Target: PTS lactose/cellobiose transporter subunit IIA, from Lacticaseibacillus.

Target sequence: MSEDEINKVSMQIILHAGDARNQISDALEKIGDQKFEAATNLLTAAQENIKKAHEAQTNTIQAAAQGTEIPYSVLFSHAQDTLMTIMSEMNIAKQLIRLFKRVDFKEE

Starting minibinder: MSARRKLAEGIREFAEQGYYDLARFLLRALMEDPELENIRRAAYYAKDAALVELSEEEKEEVRRGIEELFRRLQ

Predicted starting complex, target first:
């Protein structure tokens, strides 16, 4: 794998992860506003972006495990860290939706 | 089951999963907001709280706070 190829993969991961992060942030605002359908739609779109980023990362790791020489890339390391953080943020957002949906905030 | 009890259960579930600072954050919001208005707004900041690890002493304080919350809701 060339240096240009690993950096292109890294940019794909970063772009998809960034789109997902924006969608997760918007979904969290909708959760607080009790707009759960909008929040769920945003998280569905975020999940598609995370899937694309994760597939690109996994394909690269599998190629390395099968003997493909992968050049060291600071950009690829950053892309992996970014994706891992955003996957954790997605998990938290999903759990907050489930919690807040089961709470009737007008019931006391 | 009351709204406060459902929220307390969610907070405990977060702590059981290892999200102690998130649990602490939500617990404080719940205890400081008797009308439940501000805990909804806390959702926006909750993802940042999930990234912080607490000391063992702080984790124990969270567990005790959760137990006290459930005692008050009985």

All structures and binding outcomes here were computed, and none was measured.

## Round 1: F14Y

Binder F14, in helix 1, lay against target Q95 and L96. Predicted affinity was compromised by F14Y, and the starting design remained the template. The variant could not be placed reliably on the target. Tyrosine adds only a hydroxyl, which may have been costly to bury without a hydrogen-bond partner.

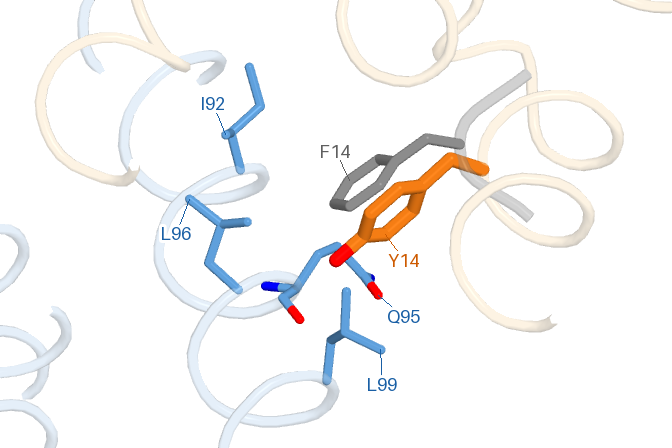
F14Y with target I92, Q95, L96 and L99, showing the old side chain in gray, the new one in orange and target residues in blue. Dashes in these pictures mark polar contacts in a single prediction; the text counts only contacts that most of the models share.

## Round 2: L36F

In helix 3, binder L36 touched target F105. The L36F variant was predicted to perform on par with the template and was not kept. The new ring also met F105, suggesting that either hydrophobic side chain could cover it.

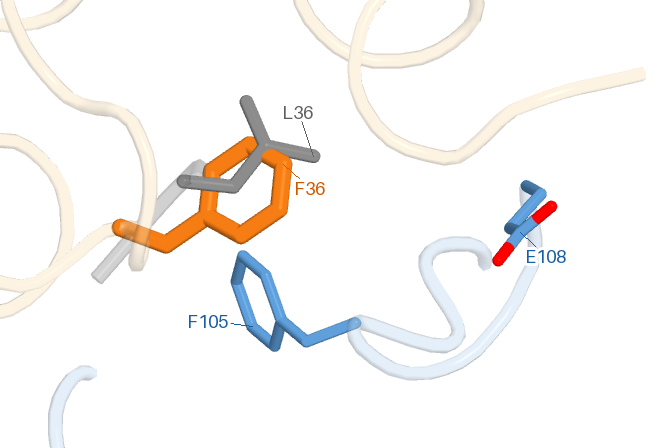
L36F with target F105 and E108.

## Round 3: D21H

Binder D21, in helix 2, had no consistent contact with the target. D21H was predicted to strengthen binding, and this variant became the template. The histidine found no steady partner either, so direct contacts did not explain the gain. Elsewhere, binder F14 shifted from target L96 to L99 and binder L26 reached target L96, while binder K6 and Q17 lost their hydrogen bonds to the target.

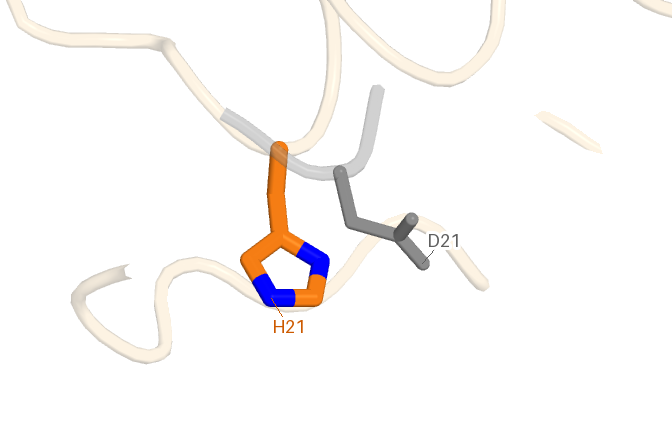
D21H, with no target residue near enough to draw.

## Round 4: A3L

Binder A3, early in helix 1, only grazed target V103, D104, F105 and E107. In the predictions, A3L looked like a much worse binder than the template and was dropped. No dependable binding arrangement emerged. Leucine may have been too bulky to sit beside the target's C-terminal loop.

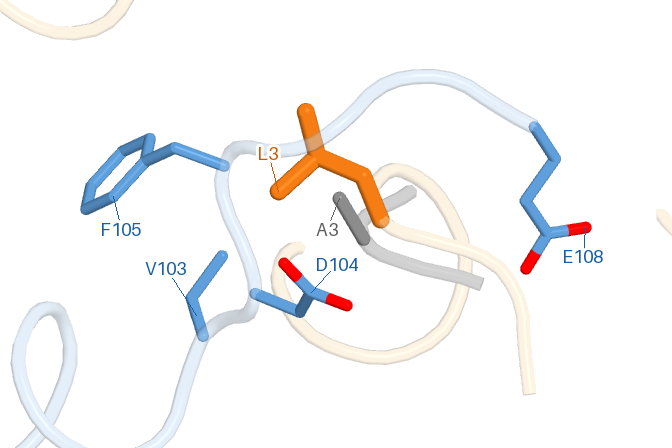
A3L with target V103, D104, F105 and E108.

## Round 5: Y19G

Binder Y19, in the loop between helices 1 and 2, lightly touched target Q95. With Y19G introduced, computed affinity held steady, and the template kept its tyrosine. Glycine made no lasting target contact, while binder K6 regained its hydrogen bond to the backbone of target R102. The aromatic ring apparently contributed little.

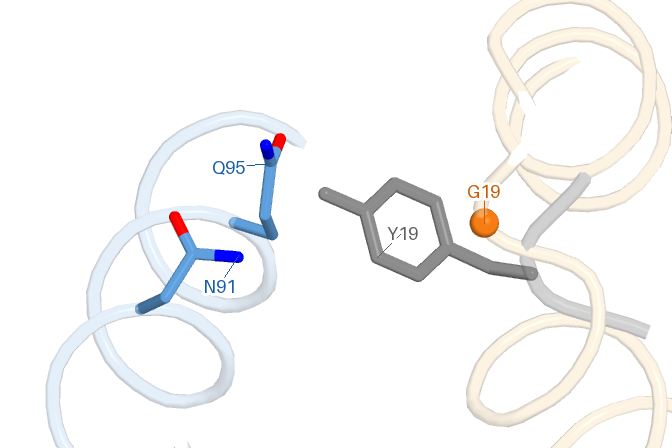
Y19G with target N91 and Q95.

## Round 6: K47R

Binder K47, in helix 3, rested against target L28 and E89. Predicted affinity was unaltered by K47R, which was not adopted. Arginine stayed against E89 and hydrogen-bonded to target S25, but also came close to the positive charge of target R21. That repulsion may have offset the new bond.

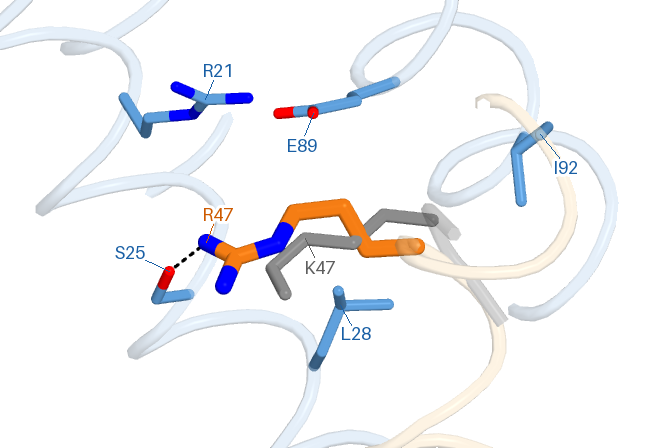
K47R with target R21, S25, L28, E89 and I92.

## Round 7: A3I

A3I replaced the binder's helix 1 alanine that skimmed target V103, D104, F105 and E107. The variant was predicted to perform far worse than the template and was discarded. Its position on the target was uncertain. Leucine and isoleucine branch differently but fared alike, which pointed to size as the likely problem.

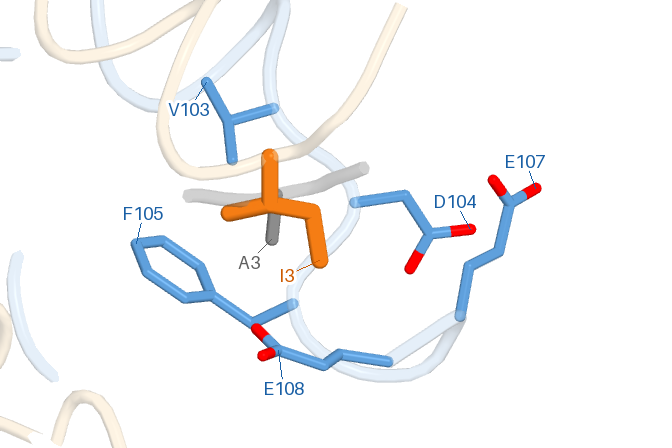
A3I with target V103, D104, F105, E107 and E108.

## Round 8: R40F

Binder R40, in helix 3, contacted target G32 and F105. R40F was predicted to weaken binding, so arginine stayed. Phenylalanine kept those partners and added target Q34, F100 and V103, but binder L7 lost target F105 and binder A43 lost target F100. The rigid ring may have won its contacts at the expense of the surrounding packing.

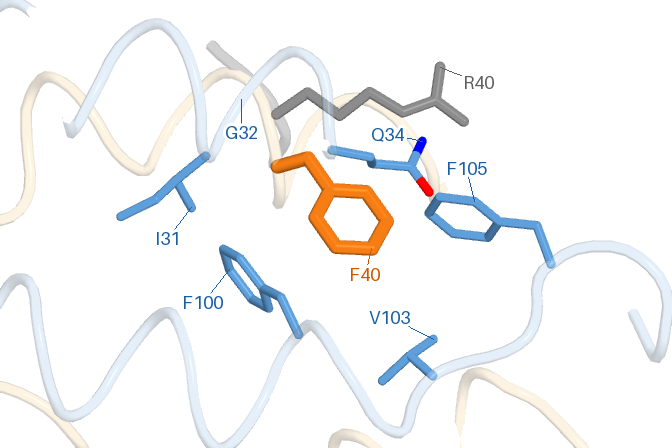
R40F with target I31, G32, Q34, F100, V103 and F105.

## Round 9: G10R

Binder G10, in helix 1, made glancing contact with target L99 and R102. As modelled, G10R looked like a much poorer binder than the template and was set aside. It gave no trustworthy complex. A long, positive side chain probably lacked room here and may also have been repelled by target R102.

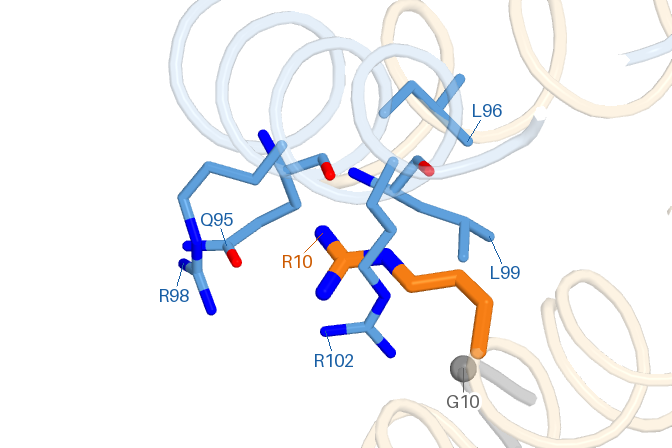
G10R laid onto the earlier design's pose, with target Q95, L96, R98, L99 and R102.

## Round 10: A46V

Binder A46, in helix 3, just reached target I92 and L96. With A46V in place, predicted affinity stayed level, and the template was unchanged. Valine settled against target L28, I92 and L96. This hydrophobic patch seemed to accept a slightly larger side chain without rewarding it.

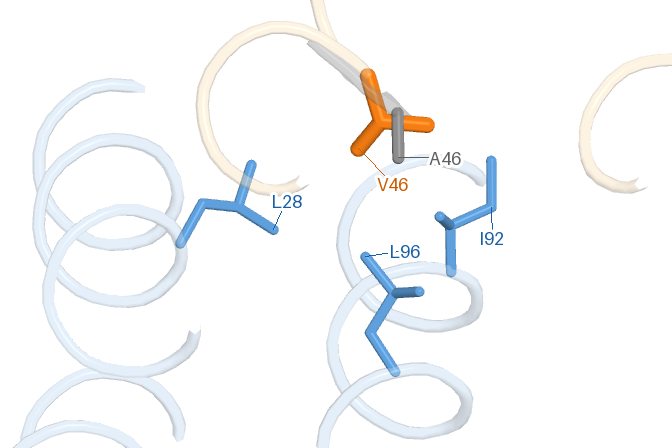
A46V with target L28, I92 and L96.

## Round 11: A43Y

Binder A43, in helix 3, sat against target F100. Predicted affinity was severely compromised by A43Y, which was not kept. The variant's contacts could not be established with confidence. Most likely, the large ring did not fit where a methyl group had already reached the target.

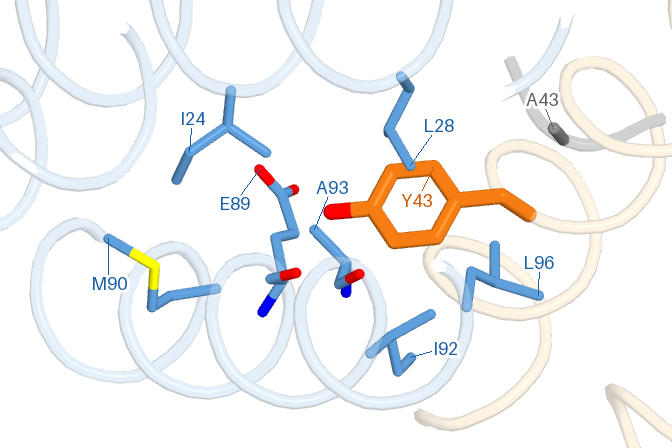
A43Y laid onto the earlier design's pose, with target I24, L28, E89, M90, I92, A93 and L96.

## Round 12: A43P

A43P replaced the same binder alanine facing target F100. The variant was predicted to perform better than the template, and A43P was carried forward alongside D21H. Proline touched target I31 and G32 as well as F100. Binder Y44 gained a hydrogen bond to target D33, and binder K6 bonded to the backbone of target R102. The compact ring plausibly filled a space too small for tyrosine, and may also have adjusted how the helix lay.

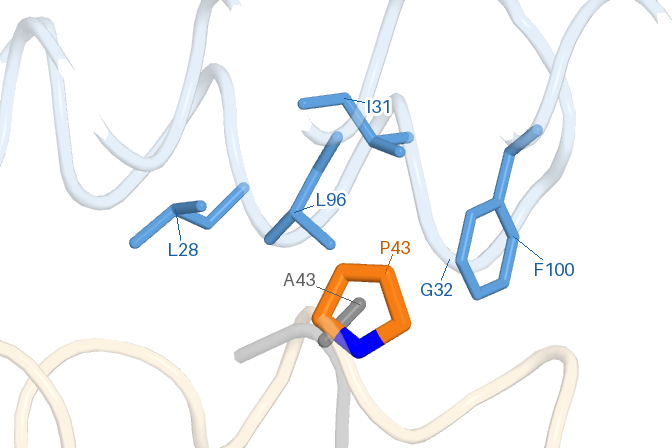
A43P with target L28, I31, G32, L96 and F100.

## Round 13: L51H

Further along helix 3, binder L51 brushed target T85. L51H was predicted to strengthen binding, making D21H/A43P/L51H the template. Histidine lay against target T85 and E89 and hydrogen-bonded to E89, while binder R40 gained a hydrogen bond to the backbone of target G32. A ring able to donate a hydrogen bond probably suited this polar, acidic spot better than leucine did.

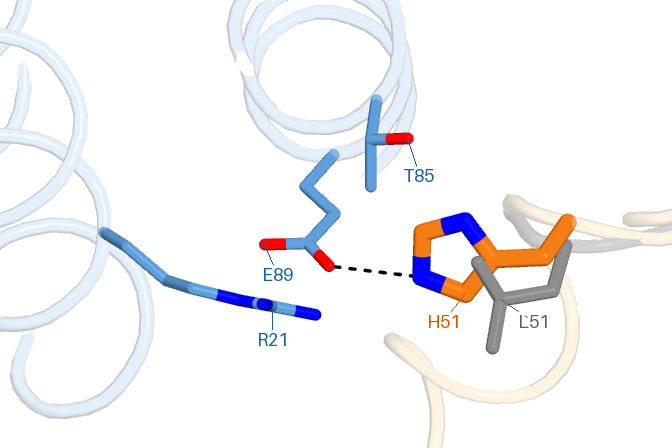
L51H with target R21, T85 and E89.

## Round 14: K6D

Binder K6, in helix 1, hydrogen-bonded to the backbone of target R102 and leaned on target V103. Computationally, K6D looked like a worse binder than the template, so lysine was retained. Aspartate only grazed target L99, R102 and V103, and binder L7 and L26 both lost target F100. The short, acidic side chain likely could not replace lysine's reach or its role as a hydrogen-bond donor.

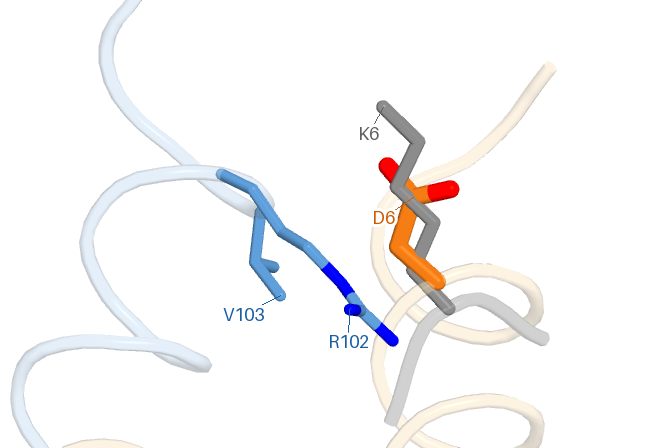
K6D with target R102 and V103.

## Round 15: Y19K

In this template, the binder's loop residue Y19 rested on target Q95. With Y19K introduced, expected affinity held steady, and the substitution was not taken up. Lysine hydrogen-bonded to Q95, but some contacts elsewhere lapsed, including binder L22 with target L96. Together with Y19G, this suggested a tolerant position.

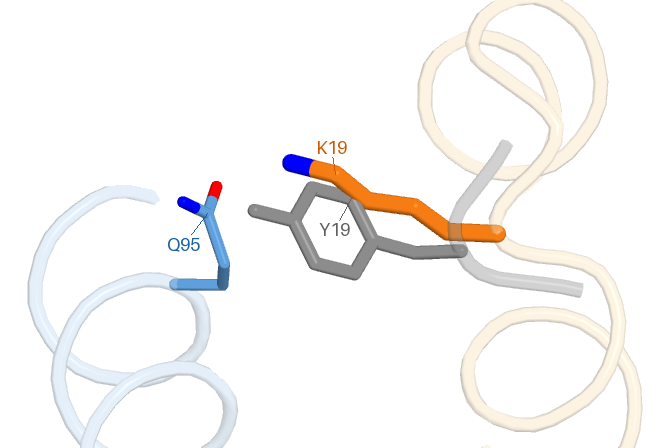
Y19K with target Q95.

## Round 16: A46P

Binder A46, in helix 3, now had light contact with target L28, I92 and L96. Predicted affinity was badly compromised by A46P, and the template stood. Proline made no stable target contact, and binder L7, L22 and L26 lost target F105, L96 and F100, respectively. Since valine had been tolerated in an earlier template, backbone distortion seemed likelier than crowding. Proline cannot donate a helical hydrogen bond, and another one a turn from binder P43 may have been more than the helix could absorb.

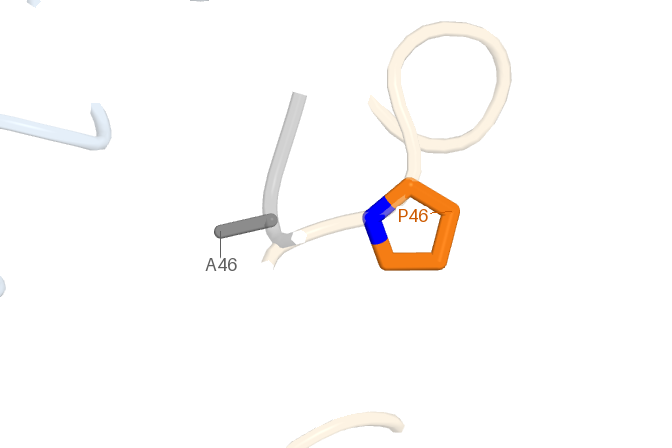
A46P, with the old binder laid onto the new pose and no target residue near enough to draw.

## The resulting design

The best design was D21H/A43P/L51H. It was predicted to bind far better than the starting design, and its interface was modelled with confidence. In this complex, binder H21 also touched target I92.

Final sequence: MSARRKLAEGIREFAEQGYYHLARFLLRALMEDPELENIRRAPYYAKDAAHVELSEEEKEEVRRGIEELFRRLQ

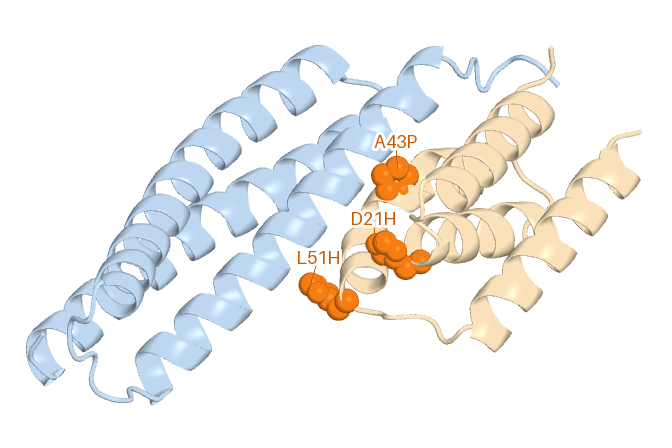
The whole final complex, with the target pale blue, the binder pale orange and side chains that differ from the start as orange spheres.

## What the target wants from a binder

The predictions favored hydrophobic cover for target I92, L96, L99, F100, V103 and F105, supplied by binder L7, F14, L22, L26 and L36. Of these, only positions 14 and 36 were varied: 14 preferred phenylalanine to tyrosine, while 36 accepted leucine or phenylalanine.

Around that core, they favored side chains that could both pack and donate hydrogen bonds: binder K6 and R40 to the target backbone, binder Y44 to target D33, and binder H51 to target E89. Binder E13, never varied, formed a salt bridge with target R102. Histidine was preferred to aspartate at binder position 21, whereas positions 19 and 47 tolerated the substitutions tried.

Where the binder ran close to the target, compact residues were favored: alanine at binder position 3, glycine at 10, proline at 43, and alanine or valine at 46. The predictions argued most strongly against bulk at 3, 10 or 43 and against adding proline at 46, and also against aspartate at 6 and phenylalanine at 40.